# Tuning a nanobody against a stress-response A/B barrel protein

The site on this bacterial stress-response A/B barrel domain-containing protein posed a mixed chemical problem. Its helices and strands placed greasy methionines and leucines beside charged side chains, and any polar group that a binder buries there needs a partner to replace the water it loses. Everything said here about structure and binding was computed, and none of it was measured at the bench.

Target sequence: MAKRIILYNLAEHMTDEAFKEYVTSEKGPLINRLPGVKKYELVKITGAMGGKSPYNYAGIVHLSNAEEFDQKATKTKEYQDFLKKFMPMAKDMIMLSGEEIF

Starting nanobody: QVQLVESGGGLVQAGGSLRLSCAASGFTLGDYLTAWFRRAPGKEREFVAAIFPEEDDTFYTDSVKGRFTISRDHAKNTVSLQMNSLRPEDTAVYYCAAFKLGWGLKPGERPAYWGQGTRVTVSA

Folding the sequences together gives this model.
């Protein structure tokens, strides 16, 4: 099962509290209902072994159908409106693709 | 050779204008969400503006709305940022980035590309 992993920090104007509210009320439900998405998880990273983490957030999108997500979900007005809202809230973003091996 | 290269940075007086350019080689920008970020001295990198693939819809951070315009030239495979009414607080290194909205990548494609940045200094 394909995975999409997004590591990032919040922009200077965003607090953890405000972001949690936004994710709970808007971002989370939106992503969970996109075509090809099985589940969306968001983790606030609280530490790292041997130092501090360069990223404070990890989002994990579990894809039941990666092609449907890539070809349909990403082209919806819902997804584009989400990006218009989310991108100003984030910085240092790295987007990773992977597949489940266990 | 695959890369994004920014140009057009420089020194300008407050109230002036600059036009930044982001040129892609080895891949087509029209397939990517292309965005500008900036890093001011002593600050973290922040979002400035973006243009969507295909439909060329745009969006901006609040502090630049009405002053900055992002646009795409499909023939030149470039994205530009027209910056008007510049202020000292716009002083930063400006980075171009391209993000593939879906990760169904062709061989040799990457999900993201970043430029090296171009410096903009706005004097009072």
């Amino acid at each position: 099962m394909a995975k999409r992993i997004i590591l990032y920090n919040l922009a200077e104007h965003m607090t953890d509290e405000a972001f949690k509210e936004y994710v709970t009320s808007e971002k989370g439900p939106l992503i969970n209902r996109l075509p090809g998405v099985k589940k969306y998880e968001l983790v606030k990273i609280t530490g790292a072994m041997g130092g501090k983490s360069p990223y404070n957030y990890a989002g994990i999108v579990h894809l039941s159908n990666a092609e449907e997500f890539d070809q349909k979900a990403t082209k919806t007005k819902e997804y584009q409106d989400f990006l218009k809202k989310f991108m100003p809230m984030a910085k240092d973003m790295i987007m990773l693709s992977g597949e489940e091996i266990f | 050779q695959v890369q994004l290269v920014e140009s057009g940075g420089g020194l300008v007086q407050a109230g002036g204008s600059l036009r930044l350019s982001c040129a892609a080689s080895g891949f087509t920008l029209g397939d990517y969400l292309t965005a500008w970020f900036r890093r001011a001295p002593g600050k973290e990198r922040e979002f400035v503006a973006a243009i969507f693939p295909e439909e060329d819809d745009t969006f901006y951070t609040d502090s630049v709305k009405g002053r900055f315009t992002i646009s795409r030239d499909h023939a030149k495979n470039t994205v530009s940022l027209q910056m008007n009414s510049l202020r000292p607080e716009d002083t930063a290194v400006y980075y171009c980035a391209a993000f593939k909205l879906g990760w169904g990548l062709k061989p040799g494609e990457r999900p993201a590309y970043w430029g090296q940045g171009t410096r903009v200094t706005v004097s009072a």

Numbering runs sequentially along each chain, without an antibody scheme. At the start, the binder's CDR2 lay against the helix carrying target Gln80, Leu83 and Lys84, while CDR3 reached target Arg4, Asp70 and Met95. Each variant was made from, and compared with, the best design up to that point, called the parent sequence.

## Thr58→Gln

The Thr58→Gln variant was predicted to bind about as well as the parent sequence, which stayed in place. This CDR2 threonine only grazed target Lys84, and glutamine found no lasting partner, so there was apparently little to lose or gain.

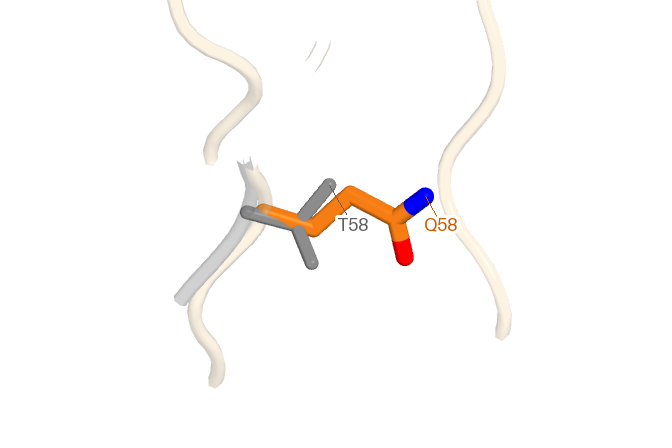
Thr58→Gln, with the old side chain gray and the new one orange; target residues, blue in these close-ups, are too distant to appear here. These views use one predicted model apiece and draw its polar contacts as dashes; the discussion ignores those that don't recur across predictions.

## Leu101→Ile

Against the parent sequence, Leu101→Ile came out weaker in the prediction and was dropped. The CDR3 leucine had rested against target Thr74 and Leu83. Isoleucine branches closer to the backbone and may have fitted less well, but the variant could not be placed reliably on the target, leaving its contacts unknown.

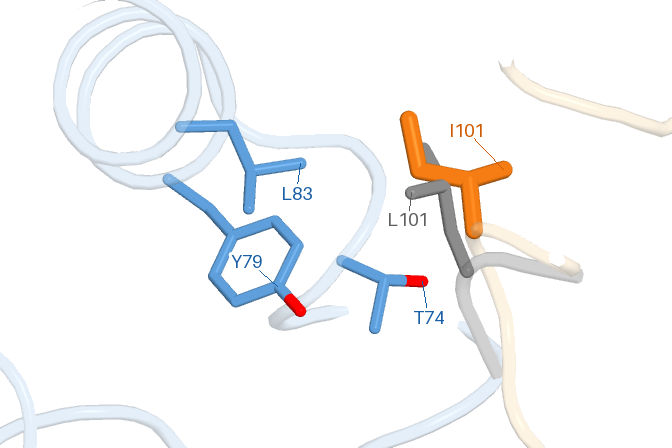
Leu101→Ile, shown with target Thr74, Tyr79 and Leu83.

## Glu55→Asn

Predicted affinity improved with Glu55→Asn, and this variant became the parent sequence. The CDR2 glutamate had made no persistent contact, whereas asparagine hydrogen-bonded to target Gln80. A short, neutral amide can both donate and accept hydrogen bonds, which plausibly suited the glutamine opposite.

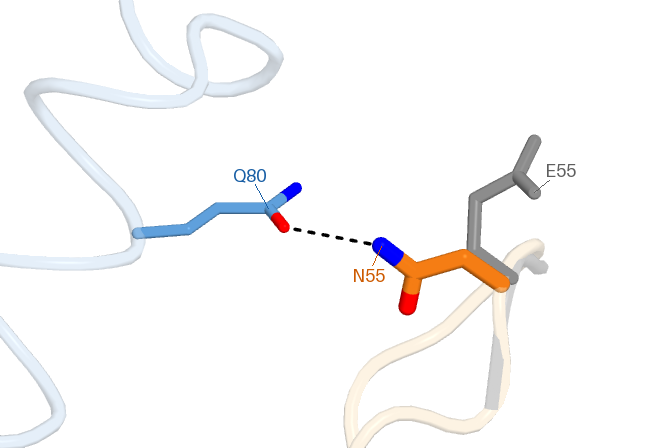
Glu55→Asn beside target Gln80.

## Gly104→Thr

According to the prediction, Gly104→Thr made the binder far better at holding the target, and the change was carried forward. Glycine at this CDR3 position had formed a backbone hydrogen bond to target Asp70. Threonine kept it and added a side-chain bond to the same residue.

Elsewhere, binder Phe99 gained packing against target Met93, binder Lys100 a backbone bond to target Arg4, and binder Trp103 contact with target Ala2. Threonine is less flexible than glycine, so it may also have steadied the whole loop.

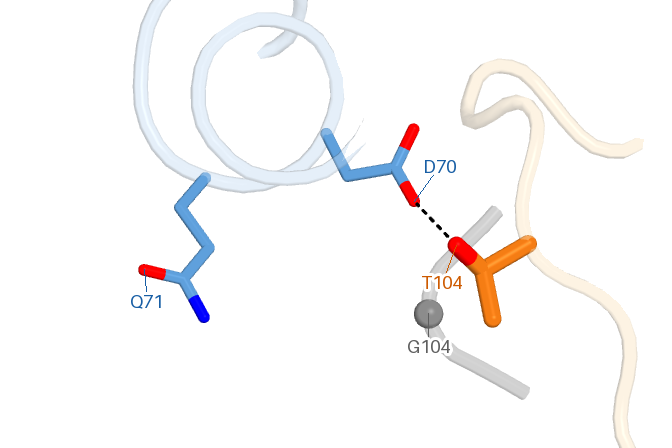
Gly104→Thr with target Asp70 and Gln71.

## Lys100→Gly

Lys100→Gly sent predicted binding sharply downward and was discarded. Lysine's backbone hydrogen bond from CDR3 to target Arg4 disappeared, and glycine merely brushed target Met95. Binder Gly102 also lost its bond to Arg4 and binder Leu101 left target Thr74, although binder Trp103 gained contacts. Because the lost bonds came from the backbone, a change in loop shape seems the likely cause.

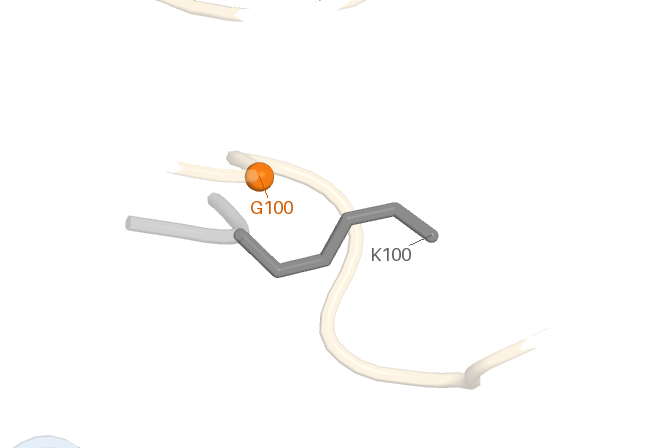
Lys100→Gly, with no target residue near enough to draw.

## Asp57→Tyr

The Asp57→Tyr variant was modelled as a far weaker binder than the parent sequence and was not kept. The CDR2 aspartate had formed a salt bridge with target Lys84. Tyrosine lay against that lysine and hydrogen-bonded to it, but this apparently could not replace the charge pairing. Binder Phe52 also lost its contact with Lys84.

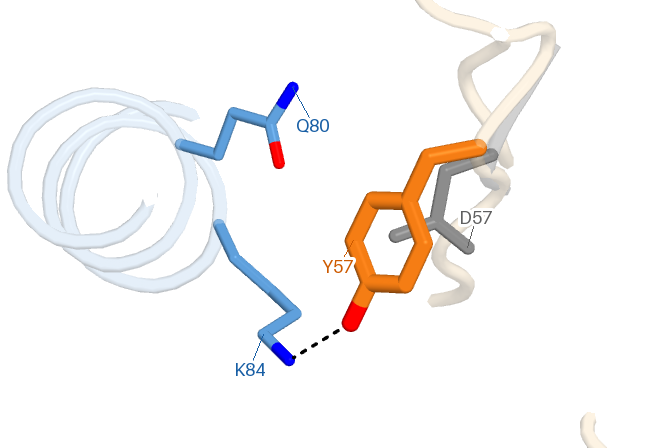
Asp57→Tyr with target Gln80 and Lys84.

## Asn55→Asp

Compared with the parent sequence, Asn55→Asp was computed to be weaker, so asparagine stayed. The hydrogen bond to target Gln80 dwindled to a marginal contact. Aspartate is nearly the same size but is charged and lacks the amide donor. Together with the earlier glutamate, this suggested a preference for a neutral amide over an acid.

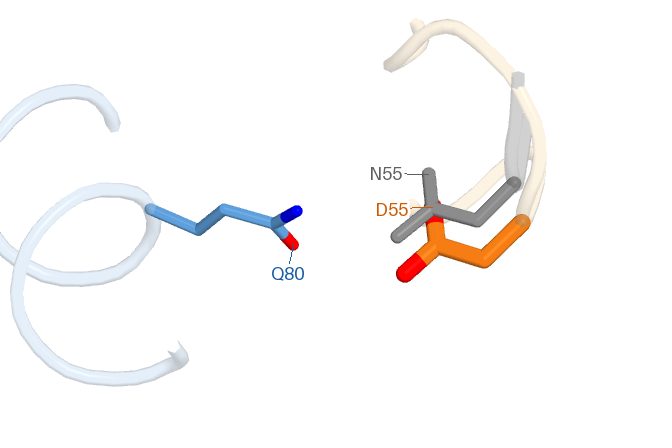
Asn55→Asp next to target Gln80.

## Phe59→Arg

Expected affinity fell steeply with Phe59→Arg, and the parent sequence was retained. The CDR2 ring had covered target Leu83, Lys84 and Met87. The variant gave no trustworthy bound arrangement, so it is only an inference that a positive charge was unwelcome on a greasy patch beside a lysine.

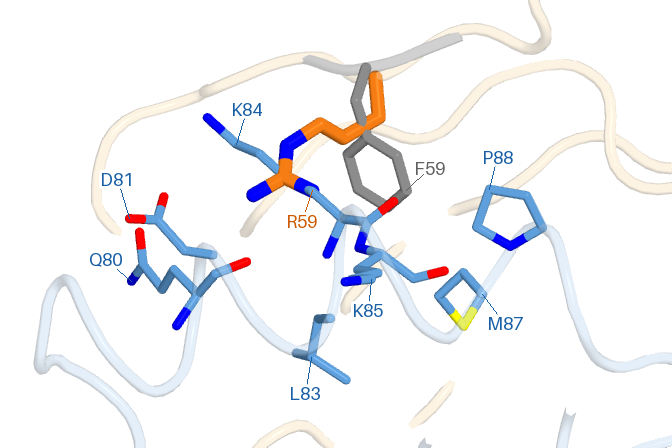
Phe59→Arg laid onto the earlier design's pose, with target residues including Leu83, Lys84 and Met87.

## Lys100→Tyr

In the prediction, Lys100→Tyr left the binder worse at holding the target, and lysine was kept. Tyrosine only skimmed target Arg4 and Met95, without lysine's backbone bond to Arg4. Binder Trp103 also lost hydrogen bonds to target Lys3 and Ser97. Like glycine, a bulky ring seemed to disturb how the loop met the target's strands.

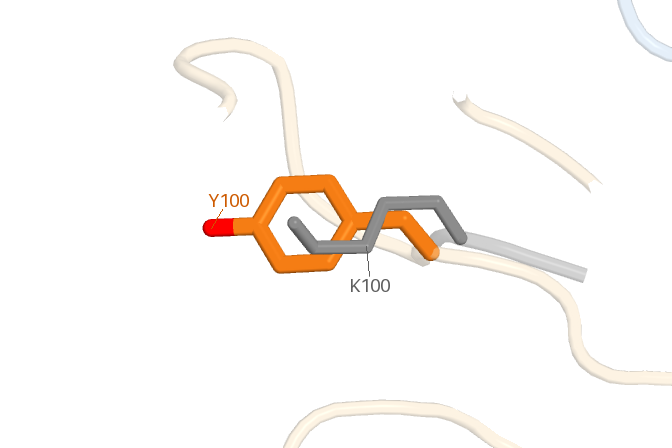
Lys100→Tyr, with no target residue within drawing distance.

## Leu101→Ile alongside Asn55 and Thr104

On the updated parent sequence, Leu101→Ile drove modelled binding far downward and was again rejected. Isoleucine still touched target Leu83 but lost Thr74, and binder Lys100 and Gly102 lost their backbone bonds to target Arg4. Since the two side chains are isomers of similar greasiness, shape probably made the difference.

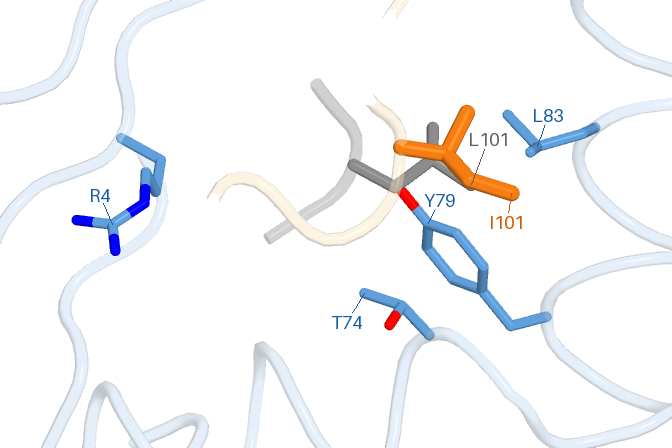
Leu101→Ile with target Arg4, Thr74, Tyr79 and Leu83.

## Leu101→Val and Trp103→Asp

The variant combining Leu101→Val and Trp103→Asp was predicted to bind far more weakly than the parent sequence, and neither change was kept. The CDR3 tryptophan had spread across target residues including Arg4, Leu63, Ala66 and Ser97, hydrogen-bonding to the backbone of target Lys3 and Gly98. Aspartate hardly reached target Asp70, while valine made only glancing contact where leucine had packed. Losing the large indole was probably costly, but the two effects could not be separated.

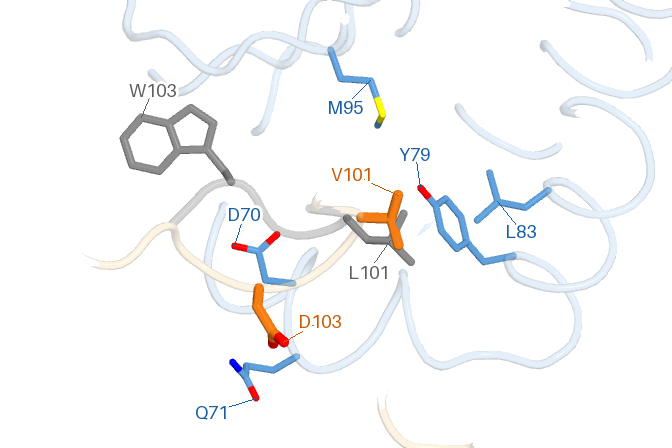
Leu101→Val and Trp103→Asp, with the old binder laid onto the new pose near target Asp70, Gln71, Tyr79, Leu83 and Met95.

## Phe52→Met and Lys100→Gly

Set against the parent sequence, Phe52→Met with Lys100→Gly was computed to be far weaker and was discarded. In CDR2, phenylalanine had contacted target Gln80, Leu83 and Lys84, while methionine retained only Gln80. The backbone bonds from binder positions 100 and 102 to target Arg4 vanished again. Lys100→Gly had been very damaging alone, so methionine's share remained uncertain.

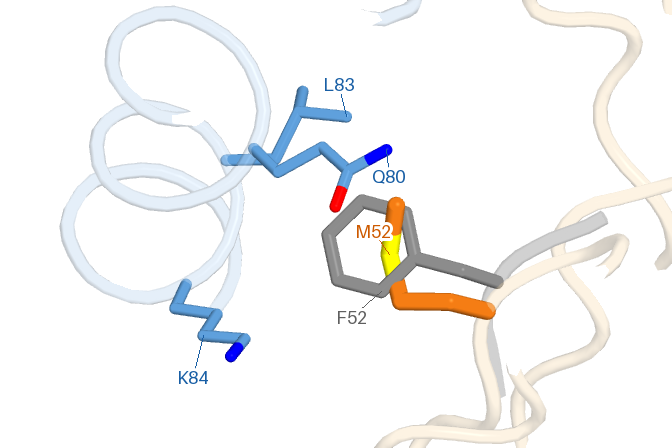
Phe52→Met with target Gln80, Leu83 and Lys84.

## Phe99→Tyr and Ala112→Phe

Predicted affinity rose with Phe99→Tyr and Ala112→Phe, and both CDR3 changes entered the parent sequence. Tyrosine preserved the ring's packing against target Met87, Met93 and Met95 and added a hydrogen bond to the Met93 backbone. Alanine had scarcely reached target Met95, whereas phenylalanine lay against both Ile94 and Met95. The added hydroxyl and the larger nonpolar surface could each have helped, but neither change was made alone.

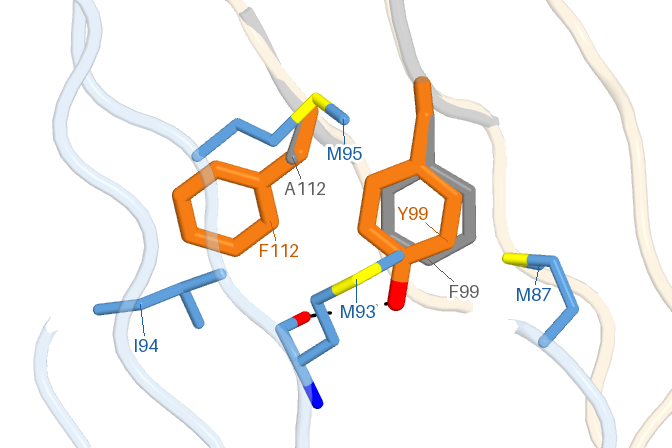
Phe99→Tyr and Ala112→Phe with target Met87, Met93, Ile94 and Met95.

## Asp57→Glu

According to the prediction, Asp57→Glu made the binder neither clearly better nor worse at holding the target, so aspartate remained. Glutamate preserved the salt bridge to target Lys84 and added some packing against it. Charge appeared to matter more here than side-chain length.

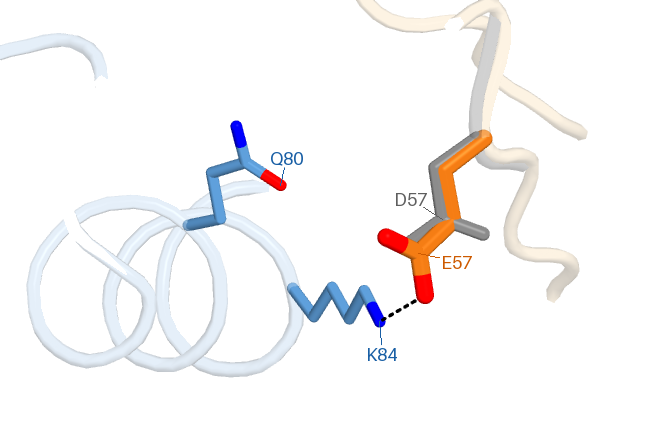
Asp57→Glu near target Gln80 and Lys84.

## Thr58→Tyr

Thr58→Tyr left computed binding roughly level and was not adopted. Tyrosine, like threonine, made only fleeting contact with target Lys84. With glutamine also tolerated, this position looked peripheral despite lying between two binder residues that engaged the target.

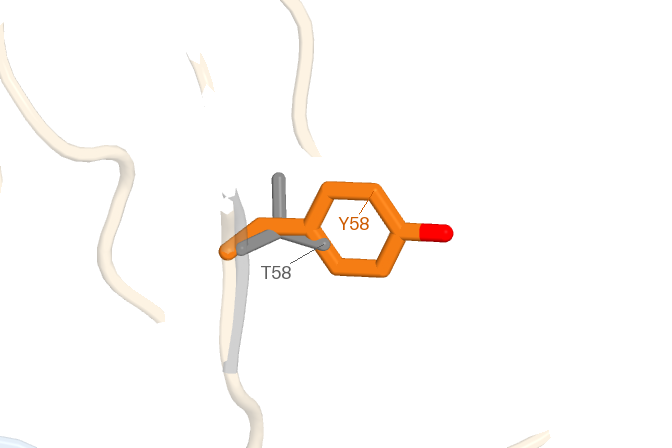
Thr58→Tyr, with no target residue close enough to show.

## Asp57→Phe

The Asp57→Phe variant was predicted to be a far weaker binder than the parent sequence and was dropped. Phenylalanine leaned on target Lys84 but could form no salt bridge, and binder Tyr99 and Trp103 lost bonds to the target's backbone. Both aromatics tried here fared badly while glutamate was tolerated, strengthening the case for a negative charge.

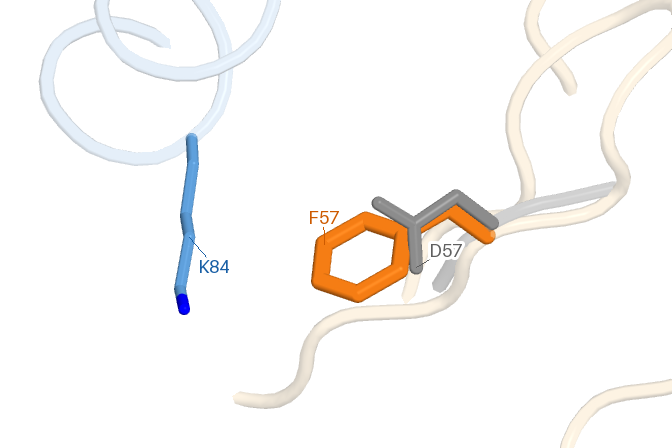
Asp57→Phe beside target Lys84.

## Phe112→Ile

Relative to the parent sequence, Phe112→Ile was modelled as weaker, and phenylalanine stayed. Isoleucine contacted the same target residues, Ile94 and Met95, so the direct partners did not explain the decline. Binder Tyr99 did lose its bond to the backbone of target Met93, hinting that the ring helped position its neighbours.

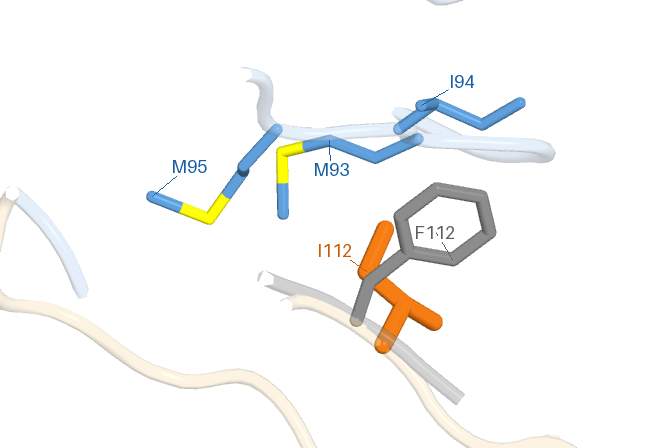
Phe112→Ile with target Met93, Ile94 and Met95.

## Tyr99→Glu

Expected affinity declined greatly with Tyr99→Glu, which was rejected. Glutamate kept contact with target Met95 but gave up Met87 and Met93, including the hydrogen bond. Binder Lys100 also lost its backbone bond to target Arg4. A carboxylate is costly to strip of water, and these methionines probably offered little in return.

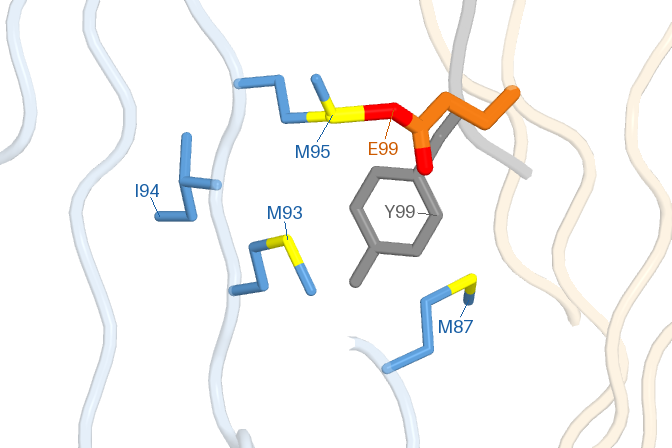
Tyr99→Glu with target Met87, Met93, Ile94 and Met95.

## Leu101→Gln and Pro111→Phe

Together, Leu101→Gln and Pro111→Phe pushed predicted binding steeply down, leaving the parent sequence unchanged. Glutamine kept the backbone bond to target Arg4 and contact with Thr74, but traded packing against target Leu83 for a hydrogen bond to Tyr79. Further along CDR3, proline had touched target Met95 and Leu96, whereas phenylalanine touched Met95 and Ser97. Lost nonpolar contact, lost proline rigidity or both could have been responsible.

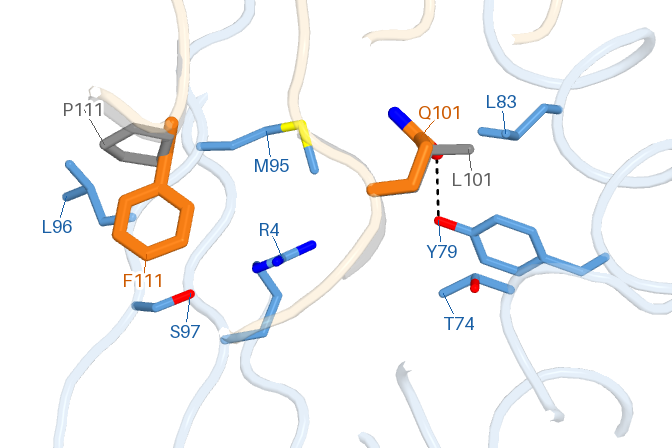
Leu101→Gln and Pro111→Phe with target Arg4, Thr74, Tyr79, Leu83, Met95, Leu96 and Ser97.

## The resulting design and what the target wants

The best design overall carried Glu55→Asn, Phe99→Tyr, Gly104→Thr and Ala112→Phe. It was predicted to bind far better than the starting nanobody, with a confidently modelled interface.

Final nanobody: QVQLVESGGGLVQAGGSLRLSCAASGFTLGDYLTAWFRRAPGKEREFVAAIFPENDDTFYTDSVKGRFTISRDHAKNTVSLQMNSLRPEDTAVYYCAAYKLGWTLKPGERPFYWGQGTRVTVSA

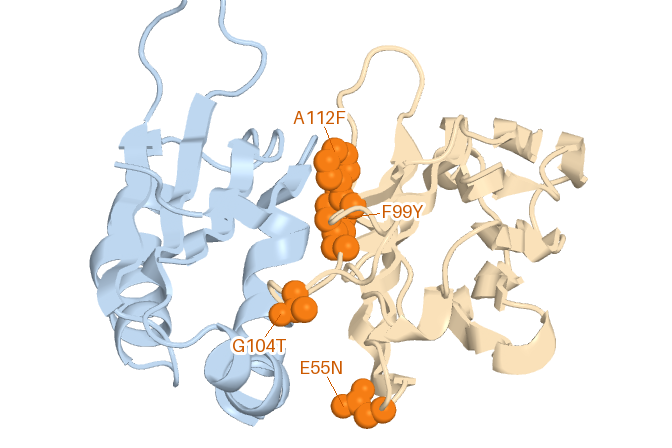
The whole final complex, with the target pale blue, the binder pale orange and the side chains that differ from the start as orange spheres.

In the binder's CDR3, the predictions favored Lys100, Leu101 and Gly102 presenting their backbone to target Arg4, with leucine fitting against target Thr74 and Leu83. Next to them, they favored the broad ring of Trp103 and a threonine at 104 bonding to target Asp70. The target's methionine-rich patch was best served by aromatic rings at binder positions 99 and 112.

In CDR2, the predictions favored a neutral amide at 55 facing target Gln80, an acid at 57 facing target Lys84, and phenylalanine at 59 against the same helix. Binder Phe52 also lay there, though it was never changed alone, and position 58 tolerated both replacements tried.

The changes to avoid, on this computed evidence, were charges at binder positions 59 and 99, aromatics at 57, acids at 55, glycine or tyrosine at 100, and even the conservative isoleucine at 101. Many of these also cost contacts elsewhere, so the predictions favored side chains that suited their own patch while leaving CDR3's hydrogen bonds to the target intact.